# Substitutions in a minibinder against a Bacillota ferredoxin domain protein

The target was a (2Fe-2S) ferredoxin domain-containing protein from Bacillota.

Target sequence: MKIAICTGSKCTFYGSSHIIESLEDLQESMQTMEGIRDDFVLEIELLPCEGHCKGDEKVAPLVYVDGEAVPMATGPMIMERVLNEAMRID

Starting binder sequence: PKEIVKILLKVMKGGPEFNDEAFDELVKYVDKGKVDKHLIRLIKIFAKATDSPAAKNLLERLIHYMEKQ

Predicted starting complex, target first:
Amino acid sequence: MKIAICTGSKCTFYGSSHIIESLEDLQESMQTMEGIRDDFVLEIELLPCEGHCKGDEKVAPLVYVDGEAVPMATGPMIMERVLNEAMRID
Amino acid sequence: PKEIVKILLKVMKGGPEFNDEAFDELVKYVDKGKVDKHLIRLIKIFAKATDSPAAKNLLERLIHYMEKQ
């Protein structure tokens, strides 16, 4: 599972660094947690800004979950996606 | 551990009207000894991550309850 996080100035202002911190904490926590799939791997990638926030449209902070764009992302939103996959929660 | 995580995810998504039931259910798991140090760490991560004052309050109350044990 690959999470790509935009680190542009606007996305950082709207909280992408908080999302990064939350995911790094979660990644570390899952290493010792029961119920995590043996074959589950969480990859966190930091991306440069691609200019998607330049319009008036609210897209920041922008996160990609396995290539799917998730605009206006929050830590809890992304953590849910991660844990649903890591633990096979339906 | 899946059931506890399911409740935590519902707390993060749900409104404050669900919180009393969620808190009571989580307390039952704590009392049964089903919440180990790894799950406590996860609860703290959720409490720090959430932008919901209601969810943060519930999770911090739960953390205080667990530390009182």
């Amino acid at each position: 599972m690959k999470i790509a996080i935009c680190t542009g100035s606007k996305c950082t202002f709207y909280g992408s660094s908080h999302i990064i911190e939350s995911l790094e904490d979660l990644q570390e926590s899952m290493q010792t947690m029961e119920g995590i799939r043996d074959d589950f791997v969480l990859e966190i990638e930091l991306l440069p800004c691609e200019g998607h926030c330049k319009g008036d449209e609210k897209v920041a902070p922008l996160v990609y979950v396995d290539g799917e764009a998730v605009p206006m992302a929050t830590g809890p939103m992304i953590m849910e996606r991660v844990l649903n996959e890591a633990m096979r929660i339906d | 551990p899946k059931e506890i995580v399911k409740i935590l995810l519902k707390v993060m998504k749900g409104g404050p009207e669900f919180n009393d039931e969620a808190f009571d259910e989580l307390v039952k798991y704590v009392d049964k000894g089903k919440v180990d140090k790894h799950l406590i760490r996860l609860i703290k991560i959720f409490a720090k991550a959430t932008d919901s004052p209601a969810a943060k309050n519930l999770l911090e109350r739960l953390i205080h309850y667990m530390e009182k044990q």

All structures and binding effects were computed rather than measured, and could be mistaken.

## Trial 1

L9E, M12H and K48E replaced binder residues that had, respectively, touched target Glu80, touched Pro76, and formed salt bridges with Glu21 and Asp25. According to the prediction, the variant bound far worse than the starting design, which remained the incumbent. It could not be placed reliably on the target. Repulsion between the new glutamates and the acidic surface was a plausible cause.

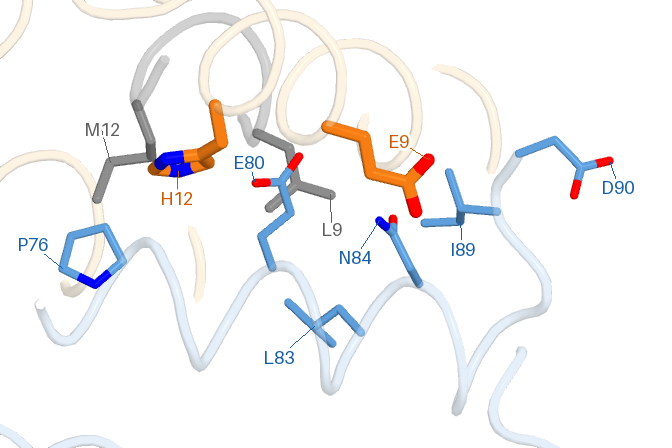
L9E and M12H overlaid on the earlier pose near target Pro76 and Glu80, with old side chains gray, new ones orange and target residues blue. Dashes in these pictures mark polar contacts in a single prediction; the discussion ignores those that don't recur across predictions.

## Trial 2

R41Y, I45K and F46D altered a salt bridge to target Glu28, a contact with Asp25, and packing against Met79 and Leu83. For predicted binding, the set was very harmful and was discarded. No dependable binding geometry emerged, perhaps because aspartate suited the hydrophobic patch poorly.

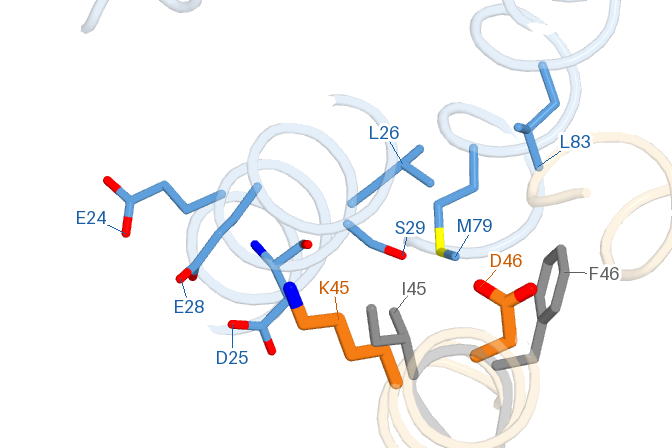
F46D and I45K overlaid on the earlier pose near target Asp25, Met79 and Leu83.

## Trial 3

P1F, F46L and D51A changed residues lying against target Glu34, against Met79 and Leu83, and marginally against Thr74. The likely result was worse binding, and the incumbent stayed. Binder Phe1 met target Met33 and Met87, but Leu46 reached only Met79, suggesting poorer coverage of the hydrophobic patch.

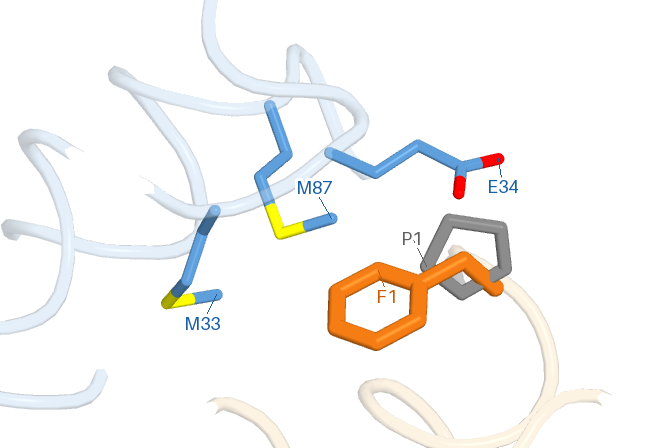
P1F beside target Met33, Glu34 and Met87.

## Trial 4

V35P, H38A and D51H replaced a valine without steady contacts, a histidine that hydrogen-bonded to target Thr32 and touched Met33, and an aspartate grazing Thr74. In the model, they made for an essentially unchanged binder and were not kept. Binder Ala38 retained target Met33, and His51 rested on target Thr74. The hydrogen bond was apparently dispensable or compensated for.

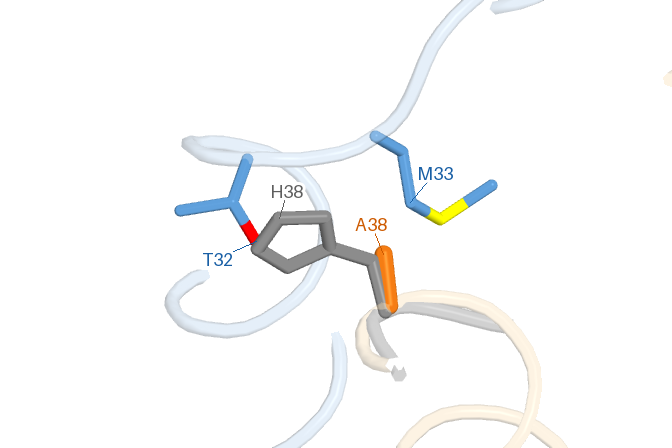
H38A beside target Thr32 and Met33.

## Trial 5

R41M, L42Q and I45P altered the binder's third helix where it met target Glu28, Ser29, Met33 and Asp25. The variant was predicted to bind far worse than the incumbent and was dropped. Its placement was uncertain. Proline may have distorted the helix, while glutamine removed hydrophobic surface.

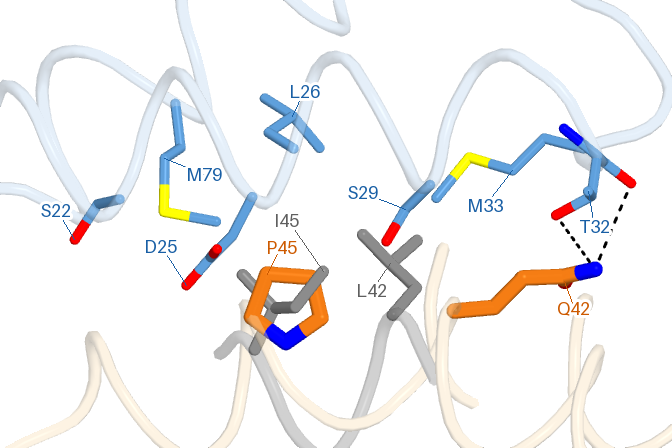
I45P and L42Q near target Asp25, Ser29 and Met33.

## Trial 6

H38Y, L42Y and I45L replaced residues contacting target Thr32, Met33 and Asp25. For computed binding, the combination was harmful and was set aside. Binder Tyr38 lacked the hydrogen bond to target Thr32, but Tyr42 added target Leu26, Ser29 and Met30, and Leu45 added target Leu26 and Met79. Binder Ala49 lost its backbone hydrogen bond to target His18, so the extra bulk may have shifted the helix.

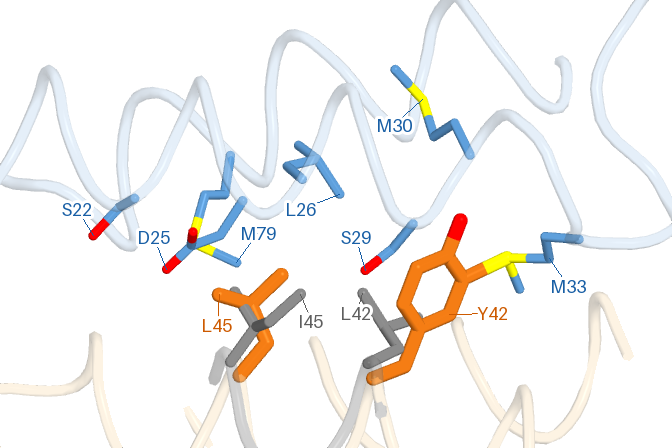
I45L and L42Y near target Leu26, Met30, Met33 and Met79.

## Trial 7

K13L removed a salt bridge to target Glu80, while Y29E and K37R changed residues without steady target contacts. Better binding was predicted, and the variant became the incumbent. Binder Leu13 lay against target Pro76 and Glu80, and binder Lys2 gained a hydrogen bond to the target's Arg88 backbone. Binder Leu9 and Met12 also reached target Leu83 and Met79, respectively. A nonpolar side chain possibly seated the first helix better, although no substitution was tested alone.

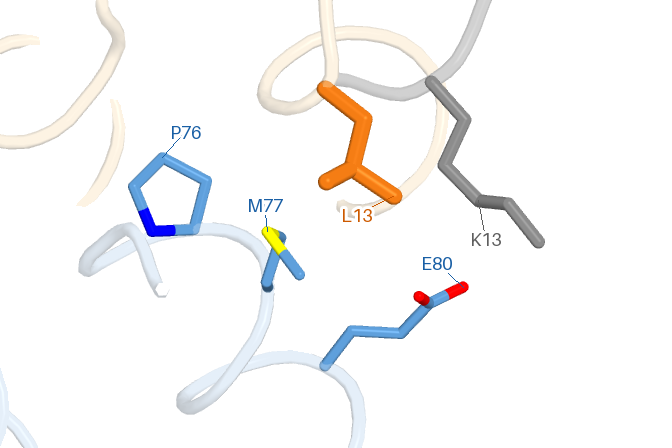
K13L beside target Pro76, Met77 and Glu80.

## Trial 8

K6M and L9Y replaced residues touching target Ile89, Glu80 and Leu83, and K34Y lay outside the interface. They made for a much worse predicted binder and were rejected. Binder Tyr9 gained a hydrogen bond to target Asn84, but Met6 made no stable contact and Lys2 lost its bond to target Arg88. The larger ring may have displaced the first helix.

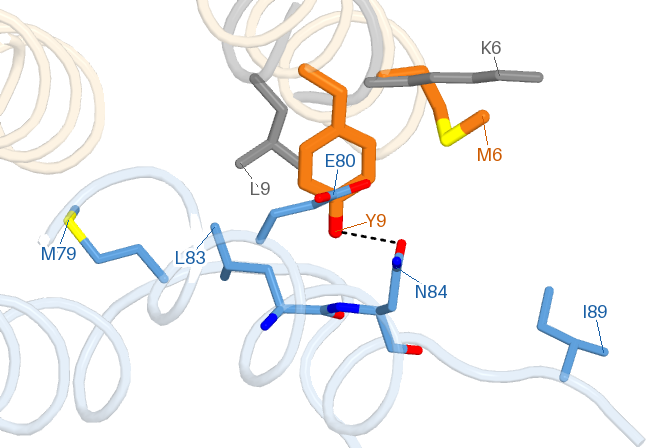
L9Y and K6M near target Glu80, Asn84 and Ile89.

## Trial 9

H38A, F46M and M66I replaced the histidine bonded to target Thr32, the phenylalanine against Met79 and Leu83, and a noncontacting methionine. According to the prediction, the variant bound better than the incumbent, which it replaced. Binder Ala38 touched target Thr32 and Met33, Met46 only grazed the hydrophobic patch, and Arg41 lost its salt bridge to target Glu28. These contacts did not explain the gain.

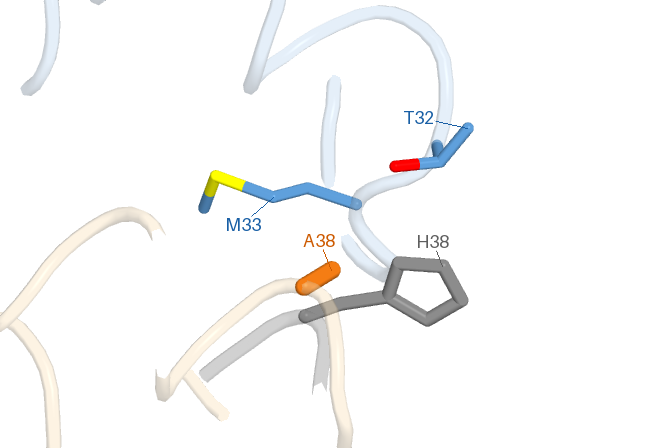
H38A beside target Thr32 and Met33.

## Trial 10

P1Y, L9I and A38Y changed residues contacting target Glu34 and Met87, Glu80 and Leu83, and Thr32 and Met33, respectively. For modelled binding, they were very harmful and were not retained. All those contacts persisted, but binder Lys2 lost its hydrogen bond to target Arg88, which seemed at most a partial explanation.

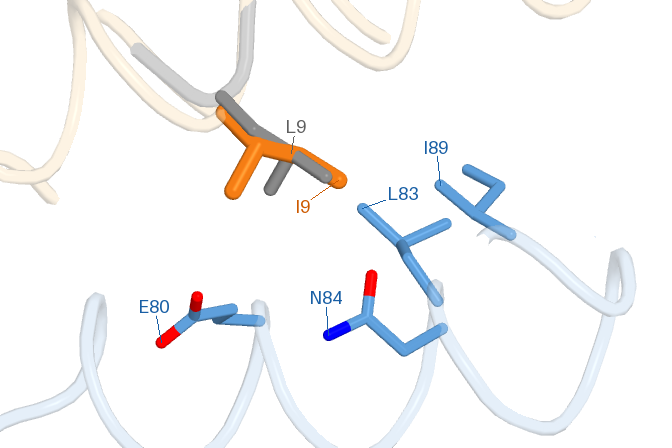
L9I beside target Glu80 and Leu83.

## Trial 11

V5F, D36N and A38P replaced a valine against target Met87 and Ile89, an aspartate near the like-charged Glu34, and an alanine against Thr32 and Met33. The expected result was worse binding, so the incumbent stood. Binder Phe5 exchanged target Ile89 for Met33, while binder Pro1 and Lys2 lost packing contacts. This disturbance may have outweighed removing the charge and restoring binder Arg41's salt bridge.

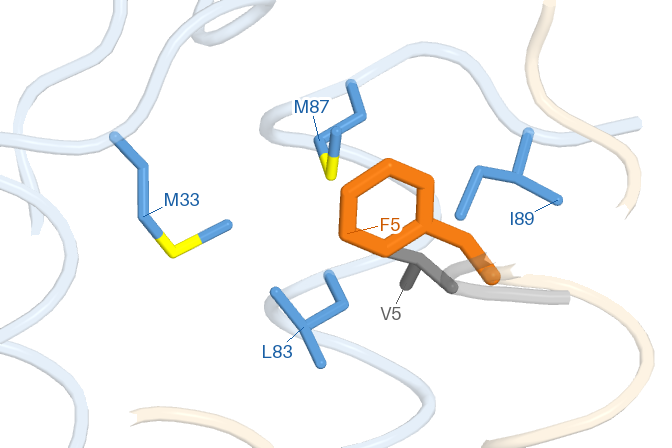
V5F near target Met33, Met87 and Ile89.

## Trial 12

K2Y, V5W and D36Y altered hydrogen bonds to the backbone of target Met87 and Arg88, packing against Met87 and Ile89, and the charge near Glu34. They made for a far poorer binder in the model and were discarded. Binder Tyr2 had no steady contact, and Trp5 lay against target Leu83, Asn84 and Met87. Losing the lysine's hydrogen bonds probably contributed.

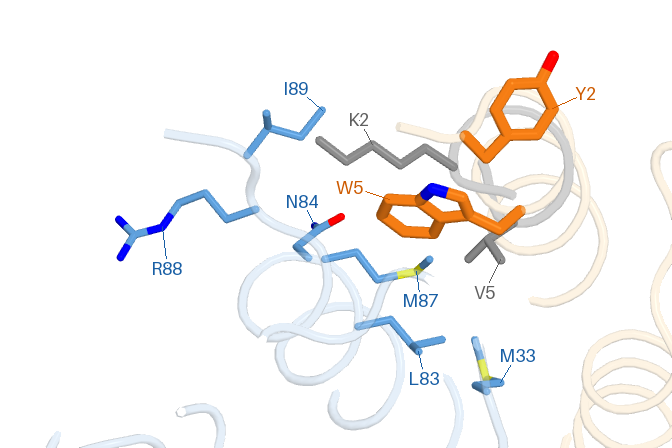
V5W and K2Y near target Leu83, Met87 and Arg88.

## Trial 13

V5M, K48Y and A49Q replaced residues that touched target Met87 and Ile89, formed salt bridges with Glu21 and Asp25, and touched Met79. The variant was predicted to bind worse than the incumbent and was dropped. Binder Met5 added target Leu83, and Gln49 hydrogen-bonded to target Ser22. However, binder Tyr48 found no partner and Lys2 released target Met87, losses that plausibly exceeded the gains.

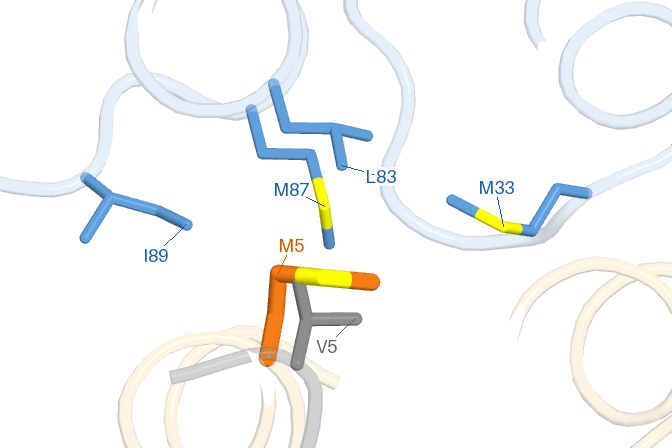
V5M beside target Leu83, Met87 and Ile89.

## Trial 14

I7V, K32R and K34H changed residues without persistent target contacts. For predicted binding, they were inconsequential and were not adopted. The new side chains also stayed clear of the target, which probably explained the result.

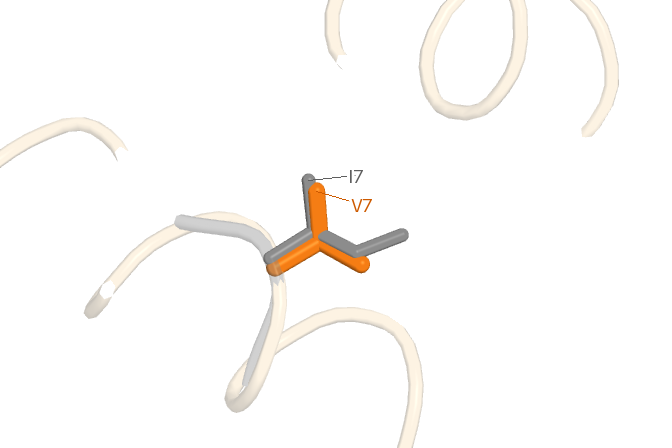
I7V, with no target residue near enough to draw.

## Trial 15

R41T, L42Y and D51F replaced residues touching target Ser29, touching Met33, and brushing Thr74 and Pro76. Much worse binding was expected, and the incumbent remained. No reliable complex was obtained, leaving the cause unclear, though binder Tyr42 had also accompanied the decline in trial 6.

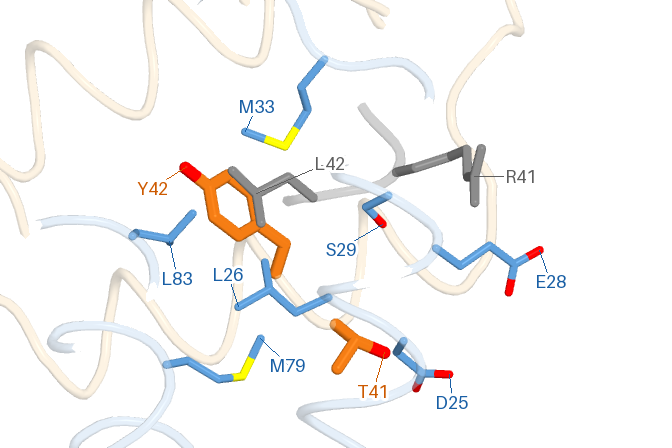
L42Y and R41T near target Glu28, Ser29 and Met33.

## Trial 16

P1W, M12I and A38Q changed residues against target Glu34 and Met87, Pro76 and Met79, and Thr32 and Met33, respectively. They made for a far worse predicted binder and were rejected. Binder Trp1 moved to target Met33, Ile12 lost target Met79, and Lys2 lost its bond to target Arg88, suggesting a poorly seated first helix.

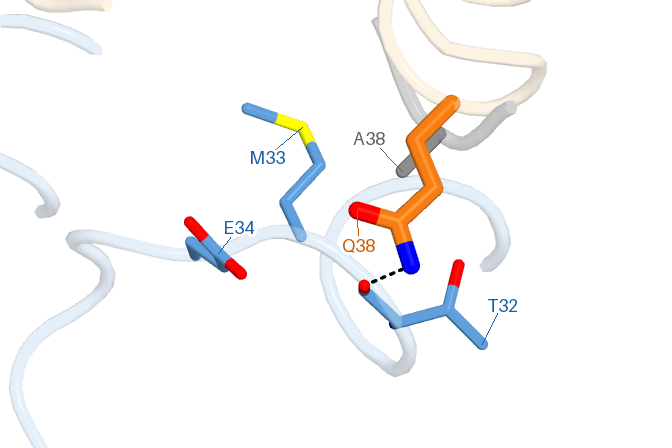
A38Q beside target Thr32, Met33 and Glu34.

## Final design and target preferences

The best design came from trial 9 and carried K13L, Y29E, K37R, H38A, F46M and M66I. It was predicted to bind better than the start, with moderate confidence in its interface.

Final sequence: PKEIVKILLKVMLGGPEFNDEAFDELVKEVDKGKVDRALIRLIKIMAKATDSPAAKNLLERLIHYIEKQ

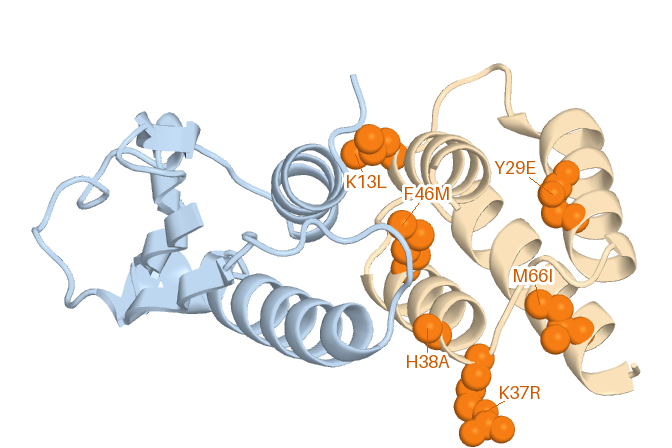
The final complex, with the target pale blue, the binder pale orange and substituted side chains as orange spheres.

The predictions favored two contacting helices, although grouped substitutions left each residue's role an inference. On the binder's first helix, nonpolar Val5, Leu9, Met12 and Leu13 covered the target surface from Pro76 to Ile89, while binder Lys2 donated hydrogen bonds to the backbone of target Met87 and Arg88. On the third helix, the favored pattern was a small residue at 38, nonpolar residues at 42, 45 and 46, and lysine at 48 opposite target Glu21 and Asp25.

The predictions disfavored variants with aromatic residues at binder positions 1, 2, 5, 9, 38 or 42, acidic residues at 9, 46 or 48, or proline in the third helix. Larger side chains often gained contacts without improving predicted binding.